Side-chain swaps in a minibinder against a Coprobacillaceae YaiI/YqxD family protein

The site on this YaiI/YqxD family protein from Coprobacillaceae posed a problem of mixed chemistry. Its helices exposed leucine, methionine, isoleucine and tyrosine side chains close to acidic residues, so a binder had to cover a greasy surface while accommodating charges that are costly to remove from water. The structures and outcomes here were computed, not measured, so every binding effect is a prediction.

Target sequence: MRILIDGDATPDIEKIAFLCDKYDIKMIVYCDMNHFFDYESVIMCDQGNDSVDYAILKDVKKGDLVITQDYGEAGMLLTKGAIVVHPSGFIIDSNNIDSLLMTRYINGKMRKHQLVKGPKKRTQETRKRFLETIEGIISNEI

Starting minibinder, 70 residues: QFRFSESQKKALELFQRIAQRFLDLAKNEDYRYEARHALETFFRKFALFIDSPEARELVERIYDKYKERL

Folding the sequences together gives this model.
């Protein structure tokens, strides 16, 4: 198992790196040319719209863990057999991806009529849930 | 003759499934314009991640058929 990280969009990367070291999991960080990260594996991507997302989708393998809040990317990652975790700490899978995609692309009027939740503020509790979800996945794959 | 990988087949199935859900939503006239916009926005994002020209062309054909029905 590997963990693939968008270095510009993923919270708590240092804590994820600690979990990867603890469980001997390879972490690969993808970033554009404007960022520097001090991790074992860093892939530098060209600047441009979605270049990091495209690089992750090109490199991802079945069983890899990817963190994203982009439900379009998440849907594609699932078609490649990846495990997908949202930064708020829930797993994106075949049971919820359709609803997440519908909610993402429906405007506010439609969301109100379907009683879907709006965006949530990230809290310390959300961060703890996020890291616990990642550790739970990692520890079960060993 | 086009041969699609298992991941490409799953991506096509995902796109068709979501496009059909937007079409079903559009059966209610109150949501028809929102469903059309949602389909277009979803298609534009989805197409960015398809790396096979054959799979992209098929997704575009599916999108055009659904857009005409909305």
């Amino acid at each position: 198992m590997r963990i693939l990280i968008d270095g510009d969009a993923t919270p708590d990367i240092e804590k994820i790196a600690f979990l990867c070291d603890k469980y001997d999991i390879k972490m690969i960080v993808y970033c554009d040319m404007n960022h520097f990260f001090d991790y074992e594996s860093v892939i530098m991507c060209d600047q441009g719209n979605d270049s990091v997302d495209y690089a992750i989708l090109k490199d991802v393998k079945k069983g890899d863990l990817v963190i994203t809040q982009d439900y379009g990317e998440a849907g594609m990652l699932l078609t490649k057999g990846a495990i997908v975790v949202h930064p708020s700490g829930f797993i994106i899978d075949s049971n919820n991806i359709d609803s997440l995609l519908m909610t993402r692309y429906i405007n506010g009027k439609m969301r109100k009529h379907q009683l879907v939740k709006g965006p949530k503020k990230r809290t310390q509790e959300t961060r703890k849930r996020f890291l616990e979800t990642i550790e739970g996945i990692i520890s079960n794959e060993i | 003759q086009f041969r699609f990988s298992e991941s490409q087949k799953k991506a096509l199935e995902l796109f068709q499934r979501i496009a059909q859900r937007f079409l079903d939503l559009a059966k209610n006239e109150d949501y028809r314009y929102e469903a059309r916009h949602a389909l277009e926005t979803f298609f534009r994002k989805f197409a960015l991640f398809i790396d096979s020209p054959e799979a992209r062309e098929l997704v575009e054909r599916i999108y055009d058929k659904y857009k005409e029905r909305l």

In binder helix 1, K10 and A11 lay against target T79, L14 against target G75 and L101, and I18 against target D98 and L101. Binder R17 and R21 formed salt bridges with target D98, while binder F22 covered target M102, Y105 and I106. In helix 2, binder A38, T41 and F42 gathered around target Y105, binder K45 paired with target D50 and D70, and binder F46 and F49 met target M76. Each trial was made from, and compared with, the best design so far, called the working design.

Trial 1. A11L was predicted to weaken binding to the target. Both alanine and leucine at this helix 1 position rested against target T79, so the larger side chain found no new partner. The contacts did not explain the loss, and the swap was dropped.

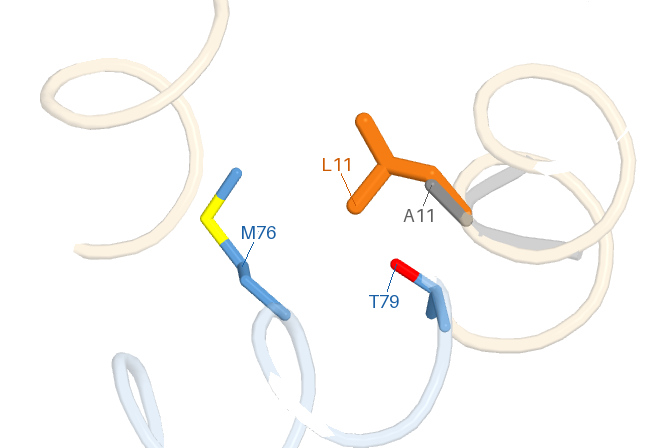
A11L beside target M76 and T79, with the old side chain in gray, the new one in orange and target residues in blue. In every panel, a dashed line is a polar contact in that particular model; the discussion ignores those that don't recur across predictions.

Trial 2. For A11H, D30S and T41V, predicted binding was sharply down. Binder A11 had touched target T79 and binder T41 target Y105, while binder D30 had no regular partner. The variant could not be placed reliably on the target, which left the responsible swap unidentified.

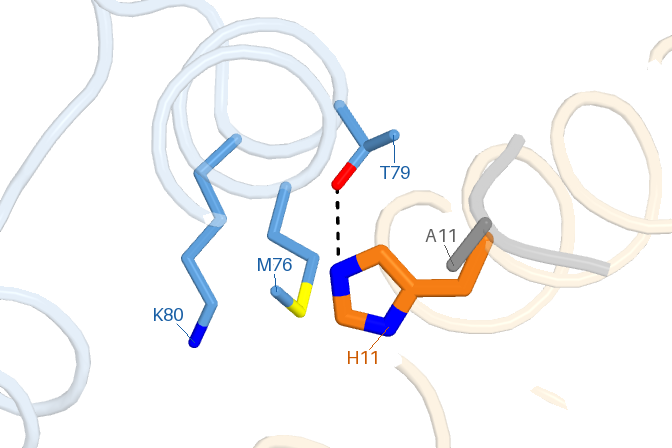
A11H with target M76, T79 and K80.

Trial 3. The modelled effect of A11M, I18V and A38R was to weaken binding greatly, and no dependable complex emerged. The original residues had met target T79, the D98/L101 patch and Y105, respectively. A long, charged arginine may have fitted poorly where alanine lay against the target's aromatic ring, although that swap was not isolated.

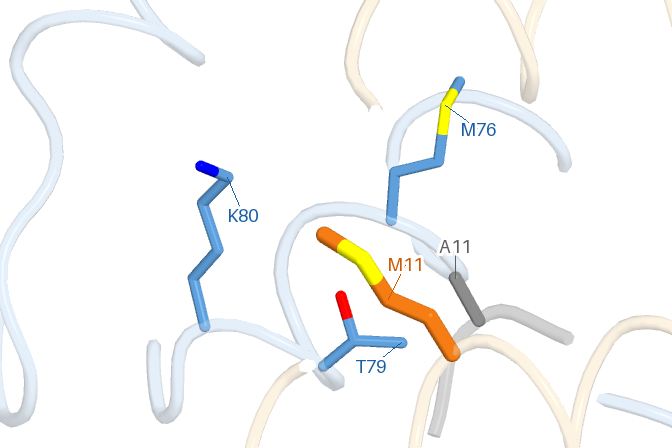
A11M with target M76, T79 and K80.

Trial 4. L14F, I18F and L48Y were predicted to weaken binding severely. Binder L14 and I18 had shared target L101, and binder L48 had only grazed target D50 and Y54. Rigid rings on successive helical turns might have crowded the interface, but the variant's placement was too uncertain to show this.

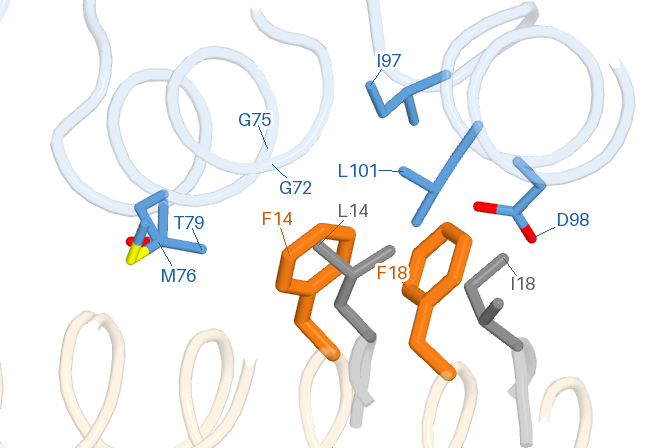
L14F and I18F near target G75, T79, D98 and L101.

Trial 5. For I18M, computed binding was up. Methionine kept the isoleucine's contacts with target D98 and L101 and also reached target M102. Its longer, unbranched side chain probably followed this nonpolar surface more closely from helix 1. The swap entered the working design.

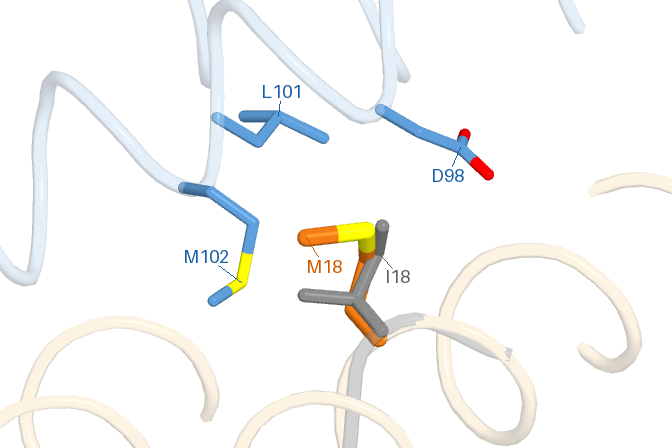
I18M with target D98, L101 and M102.

Trial 6. The predicted effect of F15L, F42L and K45Y was to leave binding about as it was. Binder position 45 exchanged salt bridges to target D50, D53 and D70 for contact with target G72, E73 and M76. Binder L42 kept target Y105 but lost L101, and binder position 15 stayed outside the interface. Gains and losses may have cancelled, and the swaps were not kept.

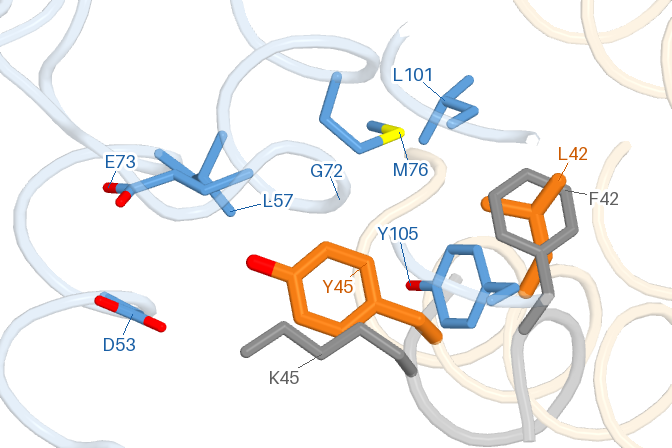
K45Y and F42L among target D53, G72, E73, M76, L101 and Y105.

Trial 7. A38V greatly weakened predicted binding. Alanine in helix 2 had nestled against target Y105 and I106, whereas valine met only Y105. Binder F22 also lost target I106, and binder S7 lost a hydrogen bond to the backbone of target T79. Such distant changes from a small addition suggested that position 38 had little spare room and that valine shifted the whole binder.

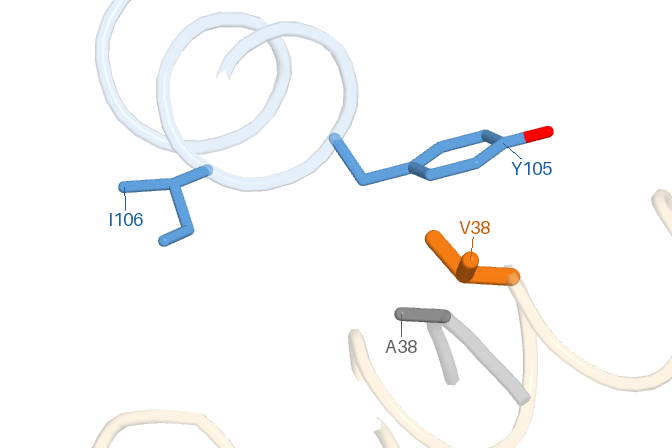
A38V with target Y105 and I106.

Trial 8. With L14M, R17K and L48P, modelled binding was far down, and the bound arrangement was unresolved. Binder L14 had lain against target G75, and binder R17 had paired with target D98. Binder L48 was peripheral, but proline lacks the backbone hydrogen that helical bonding requires and may have disturbed helix 2. The other swaps could also have contributed.

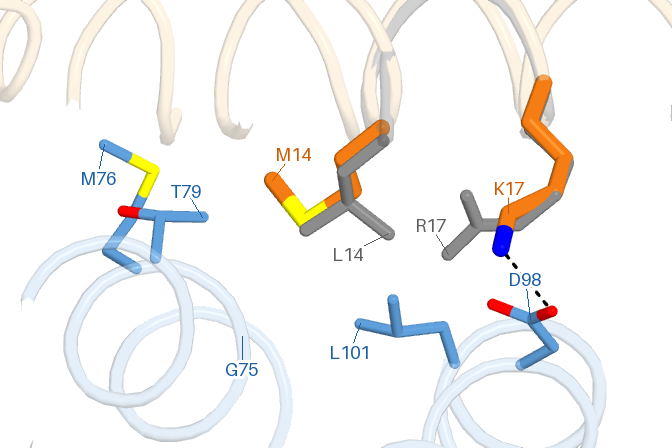
L14M and R17K near target G75, T79, D98 and L101.

Trial 9. The computed effect of A11L, F22H and L25Y was a large weakening of binding. Binder positions 11 and 25 kept their partners, but binder H22 retained only target Y105, giving up M102 and I106. Binder M18 lost target M102 as well. The smaller, more polar histidine was plausibly a poor cover for this greasy patch, though it was not tested alone.

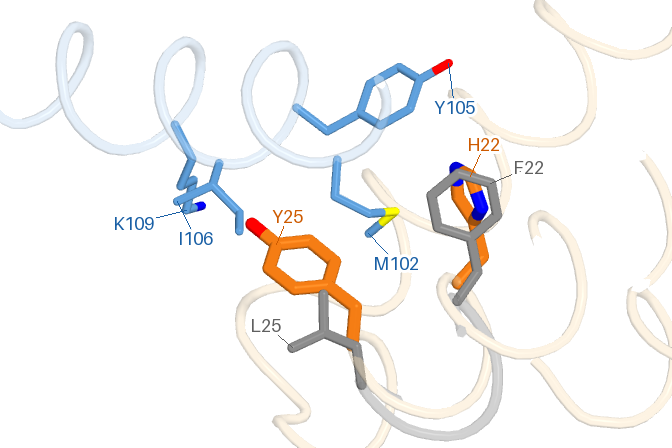
F22H and L25Y with target M102, Y105, I106 and K109.

Trial 10. L25Y, K45Y and F49N were predicted to strengthen binding. Binder Y45 gave up the lysine's salt bridges, lay over target G72 and E73, and formed a hydrogen bond to the E73 backbone. Binder Y25 stayed on target I106, while binder N49 kept target M76 but released D53, Y54 and L57. Tyrosine may have suited position 45 by combining a flat surface with a polar tip, but trial 6 had included it without benefit, so the accompanying swaps evidently mattered. All three entered the working design.

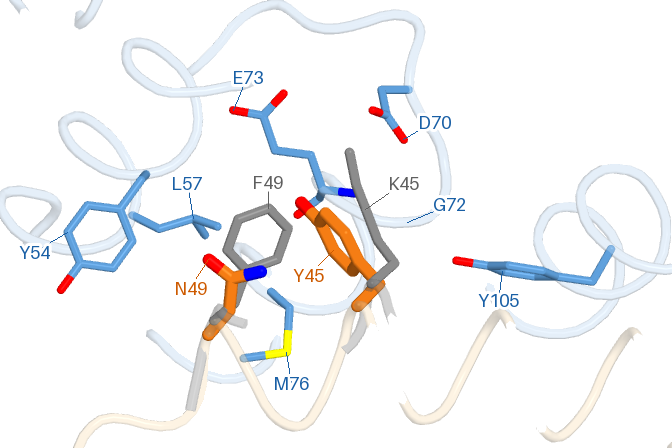
K45Y and F49N among target Y54, L57, D70, G72, E73 and M76.

Trial 11. For R21Q, F22E and F42W, predicted binding was steeply down, with no trustworthy model of the complex. The swaps removed a positive charge facing target D98, put an acid where phenylalanine had covered target M102, Y105 and I106, and enlarged the ring beside target L101 and Y105. Any of these could have been costly.

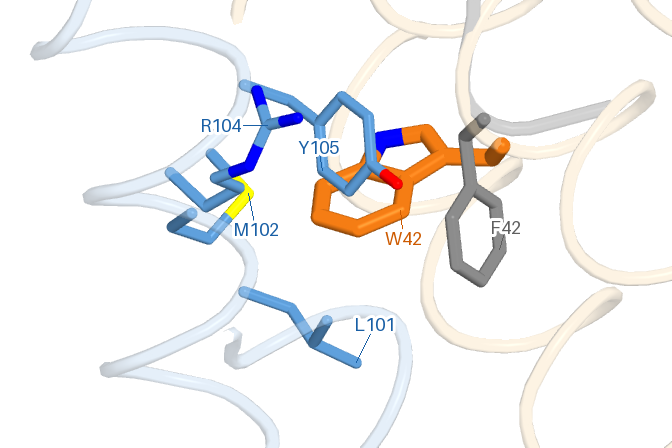
F42W laid onto the earlier design's pose, with target L101, M102, R104 and Y105.

Trial 12. The expected effect of S7E, R21M and F42L was to weaken binding greatly. Binder S7 had bonded to the backbone of target T79, binder R21 had paired with target D98, and binder F42 had touched target L101 and Y105. Losing the polar interactions was a possible cause, but the variant's position was too uncertain to confirm it.

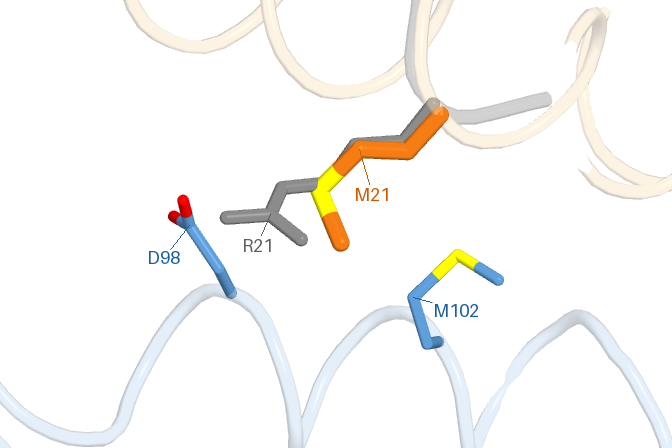
R21M with target D98 and M102.

Trial 13. R69K left predicted binding essentially unchanged. Neither residue at this helix 3 position made consistent contact with the target, and the positive charge was conserved, which probably explained the lack of effect. The working design retained R69.

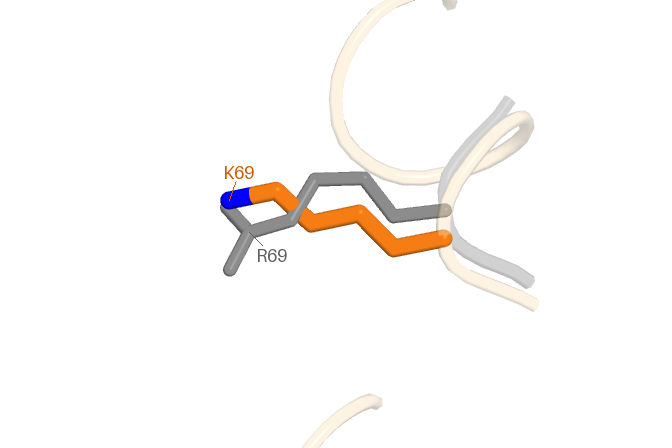
R69K, with no target residue close enough to be drawn.

Trial 14. With K10S, A11L and L14H, computed binding was far down, and no reliable placement was found. All the replaced residues had touched target T79, and binder L14 had also reached target G75 and L101. Histidine may have been a poor match for that largely nonpolar surface, although its effect could not be separated from the others.

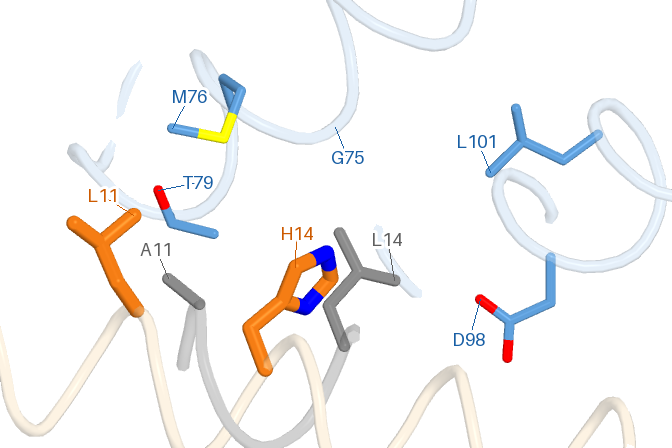
L14H and A11L near target G75, M76, T79 and L101.

Trial 15. The modelled effect of A11N, F42Y and I50L was to weaken binding severely. The first two swaps added polar groups where the binder had met target T79, L101 and Y105, while binder I50 lay in a loop without a regular partner. Burying those groups may have been unfavorable, but no credible complex was available for inspection.

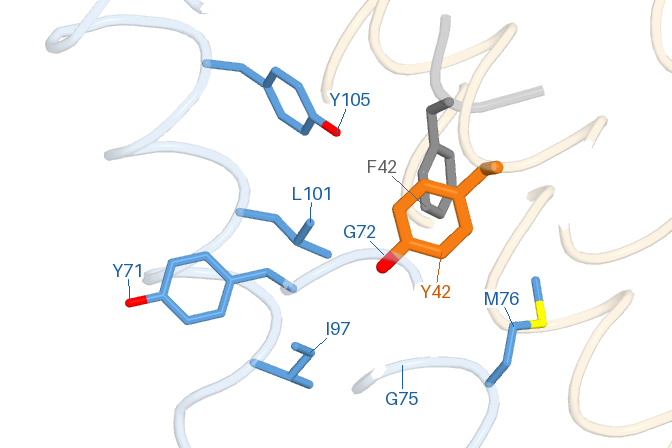
F42Y among target Y71, G72, M76, L101 and Y105.

Trial 16. S7Y, Y25L and F46L were predicted to weaken binding greatly. Binder Y7 leaned on target T79 and K80 but lacked the serine's backbone hydrogen bond. Binder L25 still met target I106, whereas binder L46 only skimmed target M76, and binder L14 lost target T79 and L101. Looser nonpolar packing probably outweighed the additions, which included a hydrogen bond from binder Y45 to target D70.

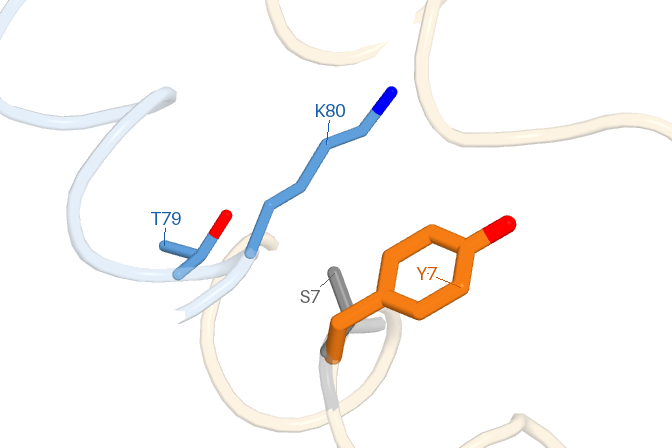
S7Y with target T79 and K80.

Trial 17. For A11L, T41G and F42L, predicted binding was up. Binder L11 reached target M76 as well as T79, binder G41 scarcely met target Y105, and binder L42 kept Y105 but lost target L101. Binder Y45 gained a hydrogen bond to target D53, and binder S7 exchanged its bond to target T79 for contact with K80. Since A11L alone had been unfavorable in the starting design, smaller helix 2 residues or the swaps adopted earlier may have let the leucine settle differently. All three swaps entered the working design.

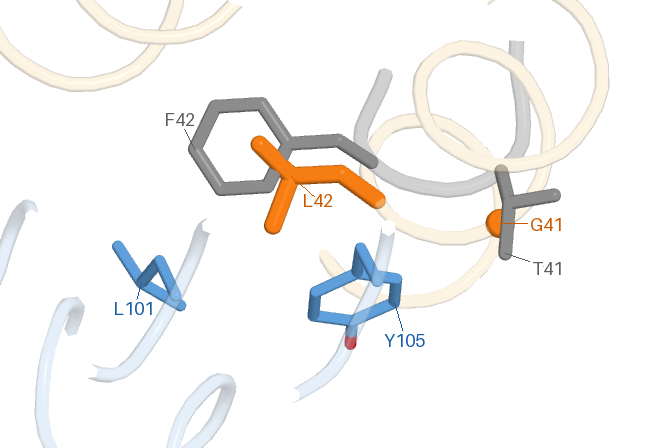
F42L and T41G with target L101 and Y105.

Trial 18. The computed effect of R17L, A38Y and D51R was a large loss of binding, and the variant had no well-defined position on the target. Leucine could not preserve the salt bridge to target D98, and binder D51, in a loop, had only brushed target Y54 and K58. Given the result for A38V, tyrosine was probably too large beside target Y105 and I106.

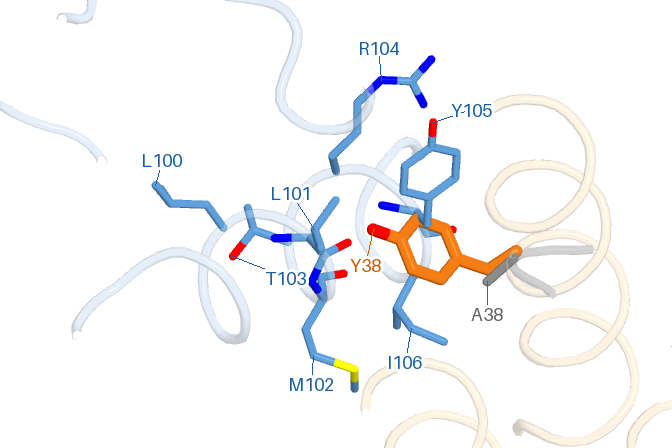
A38Y laid onto the earlier design's pose, with target M102, Y105 and I106.

Trial 19. S7E, R21M and L58E weakened predicted binding. Binder M21 still touched target D98 and M102 but formed no salt bridge. Binder E7 remained against target K80, binder position 58 in helix 3 stayed off the interface, and binder L11 lost target M76. The missing charge pair was a plausible cause, although it was not isolated, and the swaps were dropped.

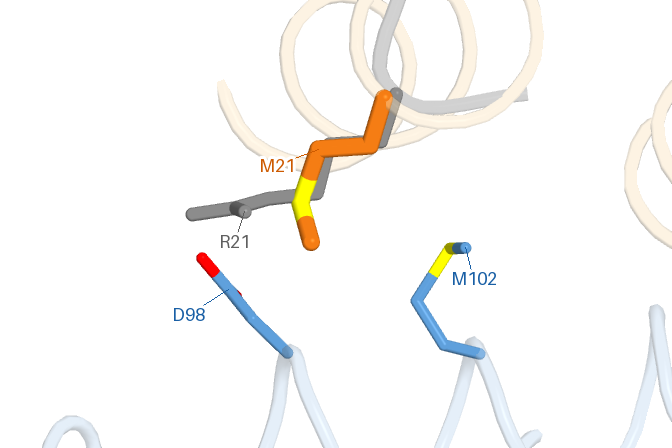
R21M beside target D98 and M102.

The best design overall came from trial 17 and carried A11L, I18M, L25Y, T41G, F42L, K45Y and F49N. It was predicted to bind far better than the starting design, and its interface was modelled with confidence.

Final sequence: QFRFSESQKKLLELFQRMAQRFLDYAKNEDYRYEARHALEGLFRYFALNIDSPEARELVERIYDKYKERL

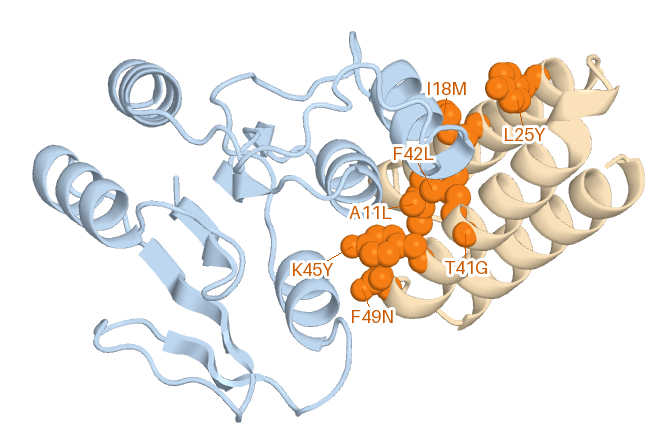
The whole final complex, with the target in pale blue, the binder in pale orange and the side chains that differ from the start as orange spheres.

The predictions favored broad nonpolar coverage of target L101, M102, Y105 and I106. The binder supplied this with leucine at 14, flexible methionine at 18, phenylalanine at 22, tyrosine at 25 and a small alanine at 38. Single swaps gave the clearest support for methionine at 18 and alanine at 38. Beside this patch, arginines at binder positions 17 and 21 matched the charge of target D98.

Around target M76 and T79, the favored binder had phenylalanine at 46, asparagine at 49 and leucine at 11, together with a tyrosine at 45 that covered target G72 and E73 and formed hydrogen bonds to target D53 and the E73 backbone. The gains were tied to combinations: binder Y45 helped in the company of Y25 and N49, and binder L11 only in that of G41 and L42.

The predictions argued most directly against added bulk at binder position 38. On the weaker evidence of combined swaps, they also disfavored polar residues at 22, replacing L14, R17 or R21, larger rings at 42, a smaller side chain at 46, glutamate or tyrosine at 7, and proline within helix 2.